Mutating a minibinder against a maleylpyruvate isomerase domain

The target is the mycothiol-dependent maleylpyruvate isomerase metal-binding domain-containing protein from Ornatilinea apprima, or possibly one domain of it.

Target sequence: MGNHRMTARSERFSQLEQSVTHLLEVMDSLPDPLLEVYPGWSAKDVLGHLVGWHESFARNTRDLSLGVQPKPLKGRLQDLNDQFAAESRVLDVPALAARLRAAQTLLGEHILNPRVEIIPYRVGSRSYSPEDHLEIVRQHILHHIGDIQKVVGRQARRAAQN

Starting binder sequence: MSKNFTKEQKEKIKEVLKEAFKKRGLSPKDSIGLNFPEQIIDEFKEELKDIPFAELLIYSVLKQ

All structures and binding effects described here are predicted by computer, and none is measured.

1. The first variant has threonine in place of Asn35, glutamate in place of Pro37 and phenylalanine in place of Lys49, and the calculation strongly disfavors it. In the starting binder, Asn35 rests against the target's Tyr38 and Pro37 against its His143, while Lys49 only grazes its Arg126. The variant cannot be placed reliably on the target, so no single mutation can be blamed. The starting binder remains the working design.

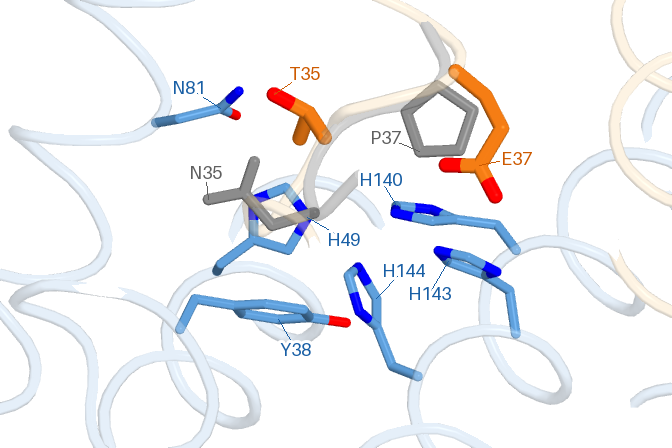
Threonine for Asn35 and glutamate for Pro37, laid onto the earlier pose near the target's Tyr38 and His143, with old side chains gray, new ones orange and target residues blue. Only one of the repeated predictions is pictured each time, with dashes for its possible hydrogen bonds; some don't hold up in repeat predictions, and the text doesn't count them.

2. With tyrosine in place of Gln39 and glutamates in place of Pro52 and Ala54, the binder is much less likely to bind, by the model. Gln39, in the second helix, lies against the target's Leu77, and the other two skim its Arg126. Added acids might seem to suit a nearby arginine, but no dependable complex emerges to show what they do.

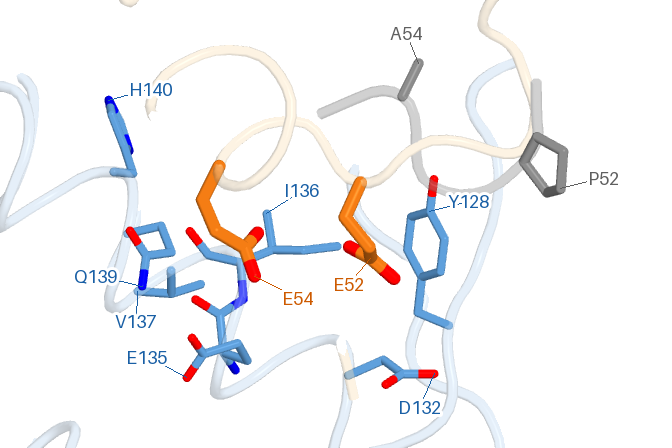
Glutamates for Pro52 and Ala54, laid onto the earlier pose with the target's Tyr128, Asp132 and Glu135.

3. Aspartates in place of Asn35 and Glu55, with serine in place of Tyr59, are heavily disfavored by the calculation. In the binder's third helix, Glu55 hydrogen-bonds to the target's Tyr128 and packs against its Ile136, while Tyr59 covers the target's Gln139, His140 and His143. Shorter side chains may fail to reach these partners, although the variant's position is too uncertain to confirm this.

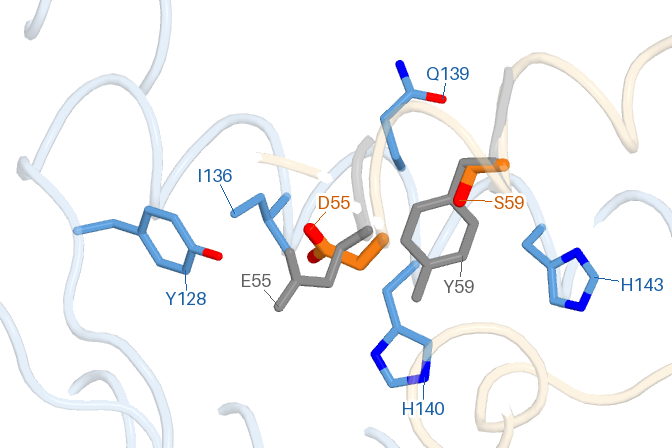
Aspartate for Glu55 and serine for Tyr59, laid onto the earlier pose near the target's Tyr128, Ile136 and His143.

4. Valines in place of Glu38, Ile41 and Phe53 make the binder far more likely to bind, by the model. Position 38, in the second helix, shifts from the target's Leu77 to its Tyr121. Val41 meets the target's Arg126, whereas the isoleucine had no lasting contact. Val53, in a loop, keeps the phenylalanine's contacts with the target's Tyr128 and Asp132 and adds Ile136. The binder's Asp42 also gains a hydrogen bond to the target's Ser125. Compact nonpolar groups may let the surfaces sit closer, though no one valine can take the credit. This variant becomes the working design.

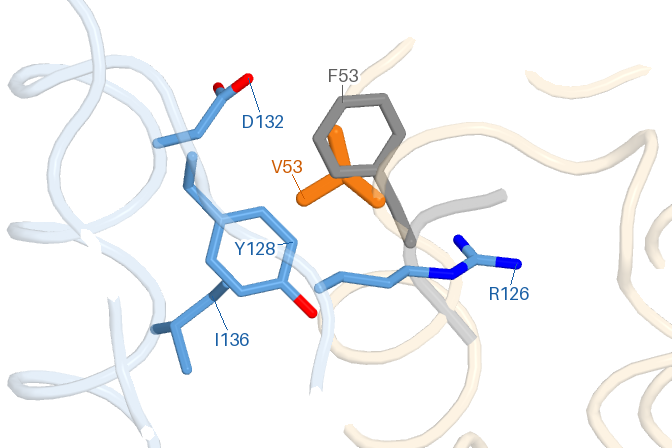
Valine for Phe53, with the target's Tyr128, Asp132 and Ile136.

5. The next variant carries arginine in place of Ala54, lysine in place of Glu55 and asparagine in place of Tyr59. The calculation strongly disfavors it and finds no convincing arrangement. Two positive charges arrive near the target's Arg126 and Tyr128, and the aromatic ring that lay on its histidines is gone. Either change could plausibly unsettle the third helix's fit.

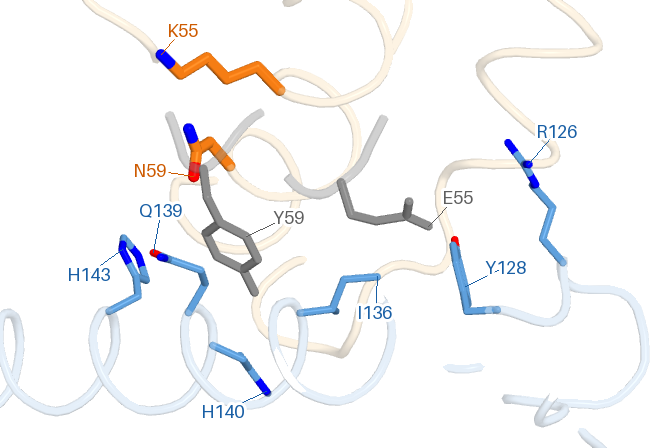
Lysine for Glu55 and asparagine for Tyr59, with the target's Arg126, Tyr128 and His140.

6. Glutamine in place of Val38, methionine in place of Leu48 and valine in place of Leu56 leave the binder much less likely to bind, by the model. Gln38 touches the target's Leu77 instead of Tyr121. Position 48, in a loop, loses its backbone hydrogen bond to the target's Arg126, while Val56 retains the leucine's partners, the target's Glu135 and Ile136. The binder's Ser31 also loses a hydrogen bond to the target's Asp147. Such scattered losses suggest a looser fit overall.

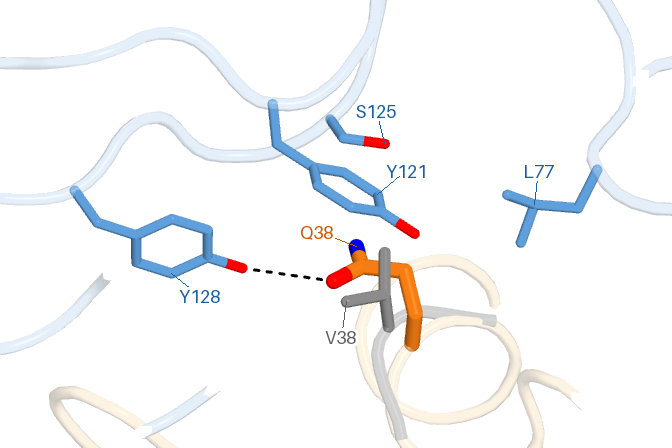
Glutamine for Val38, with the target's Leu77 and Tyr121.

7. Arginine in place of Lys3, together with aspartate in place of Leu34, is favored by the calculation. Position 3 stays marginal, brushing the target's Arg12 instead of Asp132. In the loop before the second helix, Leu34 lay among the target's Tyr38, Trp41 and His49, whereas Asp34 lies against its Asn81. The binder's Ser31 now packs against the target's Tyr38, and its Asn35 against the target's His140. A small polar residue may let this loop settle better, repaying the lost hydrophobic contact. Both mutations enter the working design.

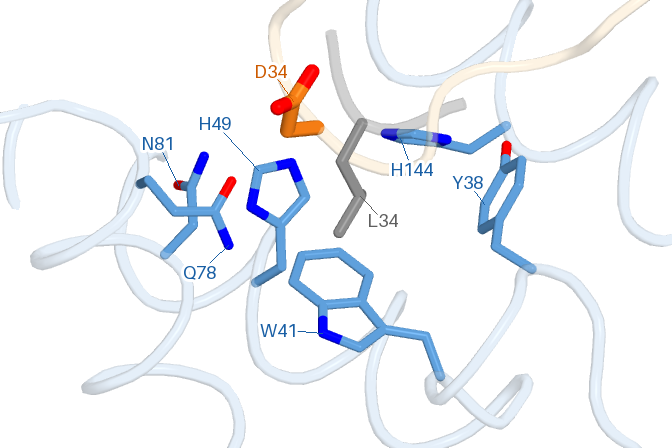
Aspartate for Leu34, with the target's Tyr38, Trp41, His49 and Asn81.

8. A variant with tyrosine in place of Arg3, proline in place of Val38 and lysine in place of Tyr59 is strongly disfavored by the calculation, which cannot position it with confidence. Arg3 contributes little contact, but Val38 now packs against both Leu77 and Tyr121 of the target. Proline may distort the helix there, and lysine lacks the flat ring that Tyr59 presents to the target's histidines.

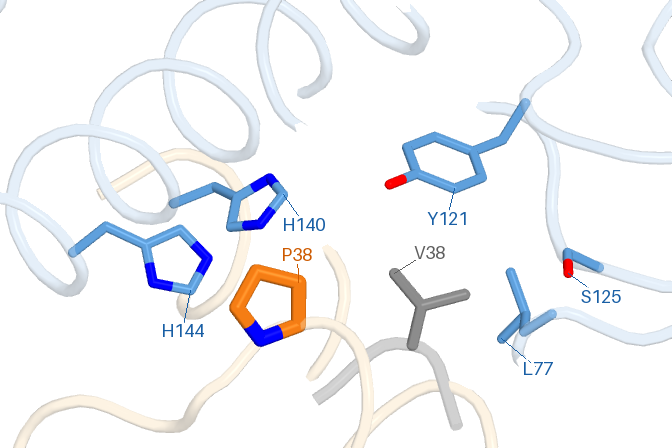
Proline for Val38, laid onto the earlier pose near the target's Leu77 and Tyr121.

9. Proline in place of Ser31, leucine in place of Ile32 and valine in place of Ile51 leave the predicted binding about the same. Pro31 still touches the target's Tyr38 but has no hydroxyl to offer its Asp147. Position 32 goes from glancing contacts to a backbone hydrogen bond with the target's His143, which may compensate. Val51 preserves the backbone hydrogen bond to the target's Arg126. The working design is unchanged.

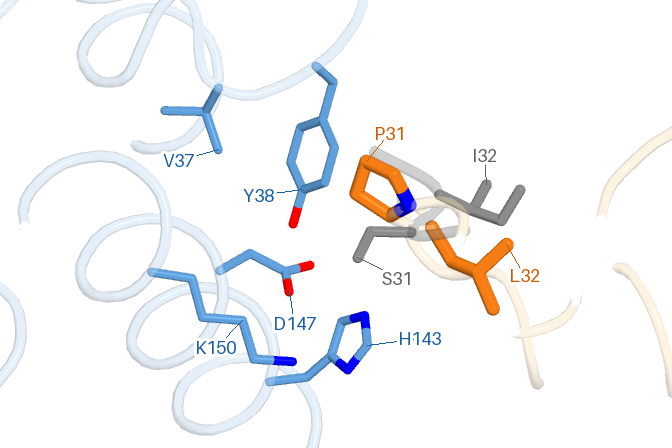
Proline for Ser31 and leucine for Ile32, with the target's Tyr38, His143 and Asp147.

10. With glutamines in place of Asn35 and Asp42, the binder becomes far less likely to bind, by the model. Asn35 hydrogen-bonds to the target's Asn81 and Tyr121. The longer Gln35 keeps the Tyr121 bond and reaches the target's His49 and Trp53, but gives up Asn81. Gln42 still bonds to the target's Ser125, yet without a charge it cannot keep the salt bridge to Arg122. The added packing apparently does not make up for these lost polar contacts.

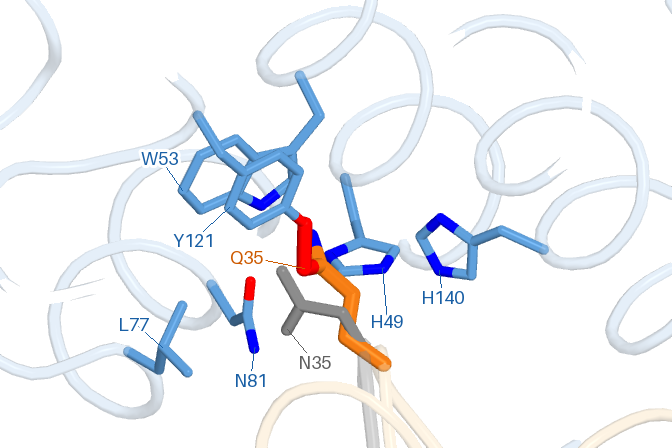
Glutamine for Asn35, with the target's His49, Trp53, Asn81 and Tyr121.

11. Proline in place of Ser31 and leucine in place of Ile32, this time alone, are neither favored nor disfavored by the calculation. The loop again trades a hydrogen bond to the target's Asp147 for one to its His143. Since variant 9 differs only by Val51, that mutation appears neutral, as suits a position that bonds through its backbone. Neither mutation is kept.

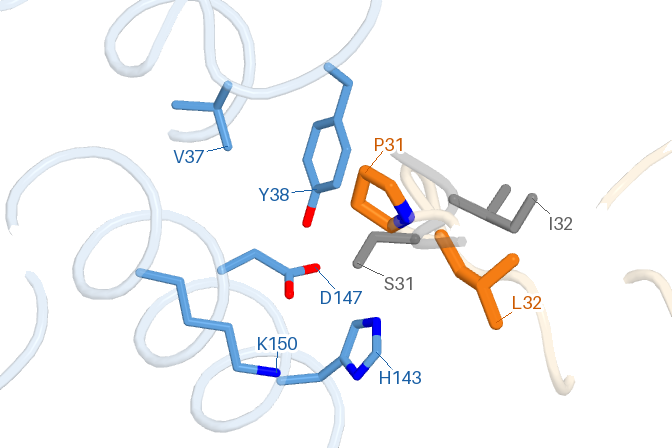
Proline for Ser31 and leucine for Ile32, with the target's Tyr38, His143 and Asp147.

12. Leucine in place of Asp34 and glutamate in place of Val38 restore two starting residues, and the calculation disfavors the pair. Leu34 returns to the target's Tyr38, Trp41 and His49, while Glu38 touches the target's Tyr121 but not Leu77. The binder's Asn35 loses the target's His140, and its Asp42 loses the target's Ser125. These contacts arrived with variants 7 and 4, which suggests that positions 34 and 38 help seat their neighbors.

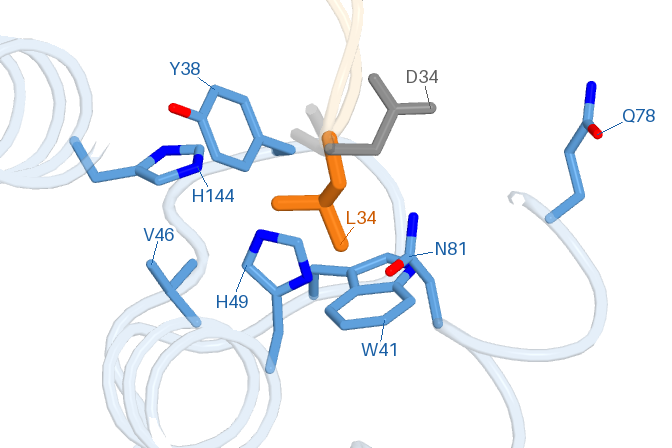
Leucine for Asp34, with the target's Tyr38, Trp41, His49 and Asn81.

13. Aspartate in place of Ser31, glutamate in place of Asp34 and lysine in place of Glu55 make binding much less likely, by the model. No reliable complex forms, so the causes are conjectural. Asp31 would put an acid where serine bonds to the target's acidic Asp147, Glu34 needs more room beside its Asn81, and Lys55 removes the carboxylate that bonds to its Tyr128.

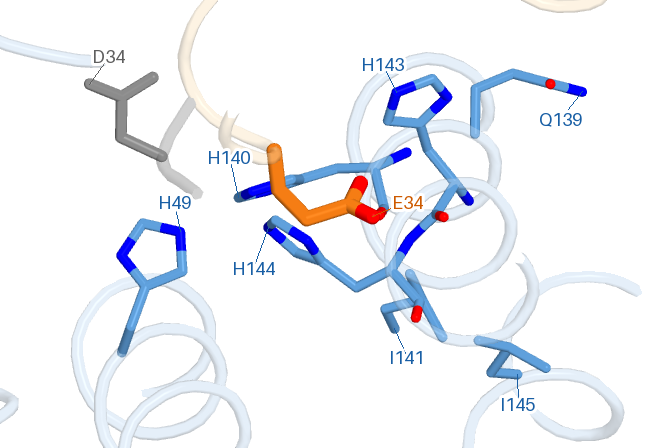
Glutamate for Asp34, laid onto the earlier pose with the target's His49, His140 and His144.

14. Proline in place of Ser31, with isoleucine in place of Leu62, makes no appreciable difference to the calculation. Pro31 stays against the target's Tyr38, while Ile62, near the end of the third helix, only brushes the target's His143, on which the leucine rested. The bond to the target's Asp147 thus seems dispensable even without Leu32. The working design stands.

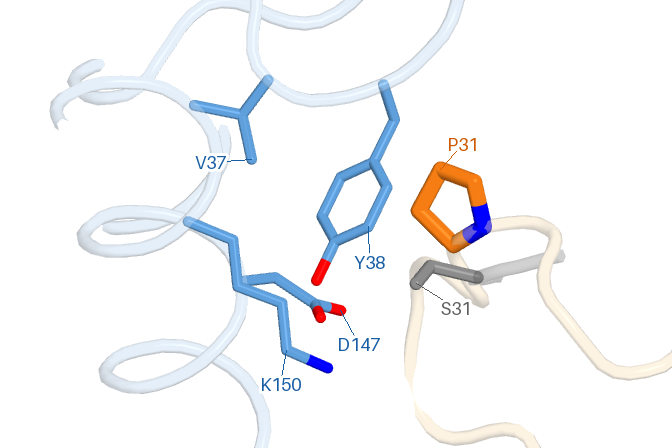
Proline for Ser31, with the target's Tyr38 and Asp147.

15. The calculation strongly disfavors glutamine in place of Val38, leucine in place of Asp42 and arginine in place of Glu55, and it leaves the variant's position unresolved. Leucine can form neither the salt bridge to the target's Arg122 nor a side-chain hydrogen bond to its Ser125. Arg55 reverses the charge beside the target's Tyr128, and Gln38 makes a nonpolar contact polar. Any of these could contribute.

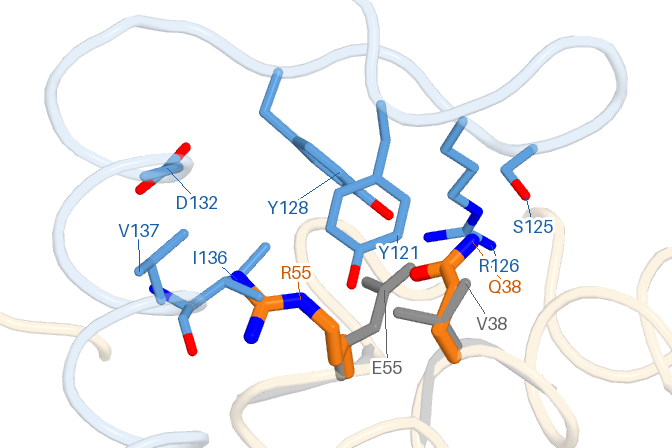
Glutamine for Val38 and arginine for Glu55, laid onto the earlier pose near the target's Tyr121, Arg126 and Tyr128.

16. With proline in place of Ser31 and glutamate in place of Pro52, the binder is about as likely to bind as before, by the model, and neither mutation is adopted. Pro31 again touches the target's Tyr38. Glu52, like the proline it replaces, only skims the target's Arg126 and forms no salt bridge. Its tolerance here points toward Tyr39 or Glu54 as the trouble in variant 2, although the surrounding sequence has since changed.

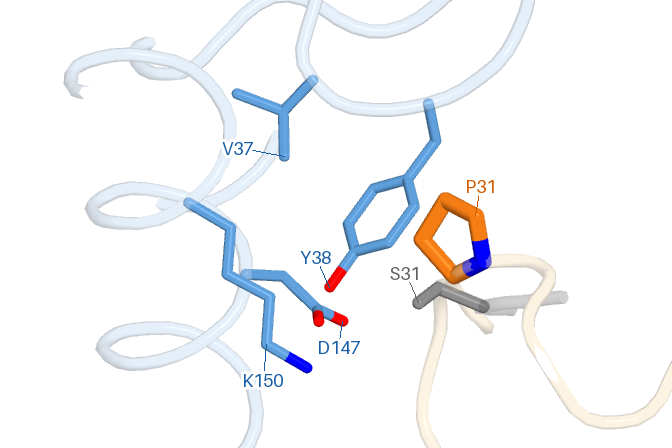
Proline for Ser31, with the target's Val37, Tyr38 and Asp147.

17. Tyrosine in place of Asn35 and serine in place of Leu56 are heavily disfavored by the calculation. Tyr35 loses the asparagine's hydrogen bonds and merely grazes the target's Gln78, perhaps because its ring does not fit the old site. Ser56 bonds to the target's Gln139 but gives up packing against Glu135 and Ile136, and the binder's Lys63 loses its own bond to that glutamine.

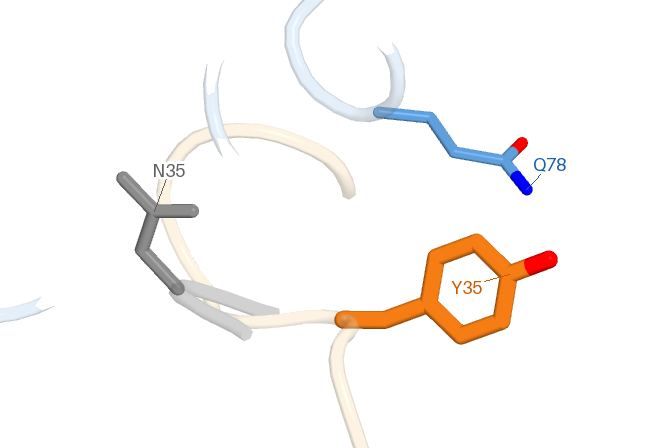
Tyrosine for Asn35 near the target's Gln78, with the earlier binder laid onto the new pose.

18. Lysine in place of Arg3, phenylalanine in place of Ile32 and glycine in place of Asn35 make the binder far less likely to bind, by the model. Lys3 has no persistent contact, and Phe32 gains packing against the target's His143. Gly35, lacking a side chain, loses the hydrogen bonds to the target's Asn81 and Tyr121. That loss, perhaps with a floppier loop, is the likeliest explanation.

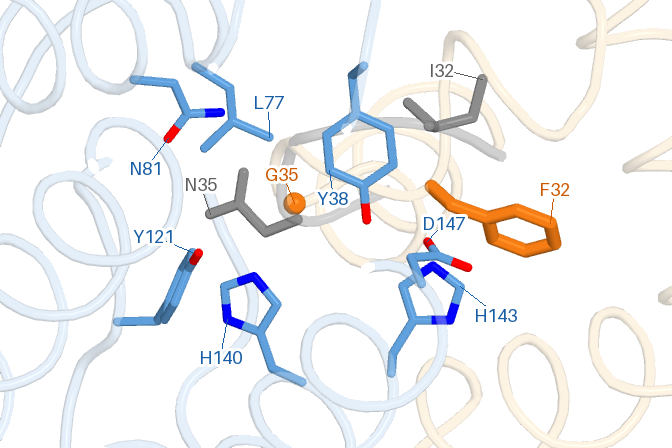
Phenylalanine for Ile32 and glycine for Asn35, with the target's Asn81, Tyr121 and His143.

19. Asparagine in place of Asp42, with phenylalanine in place of Ile51, is strongly disfavored by the calculation and yields no trustworthy complex. Asparagine keeps the aspartate's shape but lacks the charge that pairs with the target's Arg122. Phenylalanine is also much bulkier than the valine tolerated at position 51, and it could displace the backbone that bonds to the target's Arg126.

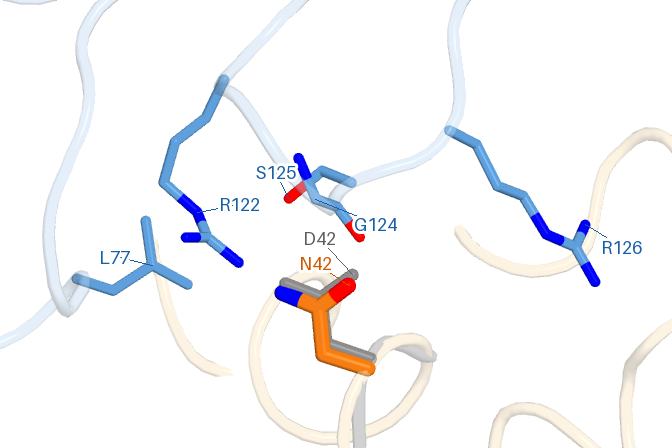
Asparagine for Asp42, laid onto the earlier pose near the target's Arg122 and Ser125.

The best design overall is variant 7, which carries Arg3, Asp34, Val38, Val41 and Val53. By the model, it is far more likely to bind than the starting binder, and its interface is predicted with confidence.

Final binder sequence: MSRNFTKEQKEKIKEVLKEAFKKRGLSPKDSIGDNFPVQIVDEFKEELKDIPVAELLIYSVLKQ

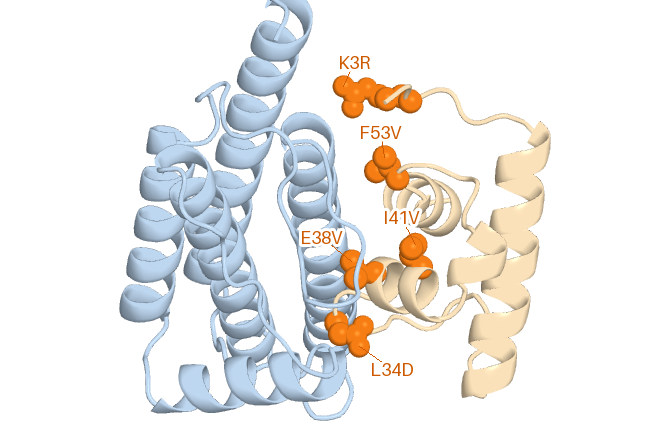
The final complex, with the target pale blue, the binder pale orange and the side chains that differ from the start as orange spheres.

The predictions favor a binder with short polar residues in the loop before its second helix: Asp34 beside the target's Asn81, and Asn35 bonding to the target's Asn81 and Tyr121. They favor compact nonpolar side chains at binder positions 38, 41 and 53, facing the target's Leu77 and Tyr121, Arg126, and Ile136, respectively. They also favor an acid at position 42 for the target's Arg122 and Ser125, and a backbone at positions 48 and 51 that can bond to its Arg126. In the third helix, the preferred residues are Glu55 for the target's Tyr128, Leu56 for its Ile136 and Tyr59 for its Gln139, His140 and His143.

Binder positions 31, 32, 51, 52 and 62 accept some substitutions with no predicted gain. The changes to avoid are replacing Asn35, neutralizing Asp42, shortening Glu55 or reversing its charge, shrinking Leu56, removing the ring of Tyr59, and putting a polar residue or proline at position 38. Because each came with other mutations, these preferences are inferred from recurring patterns in the predictions.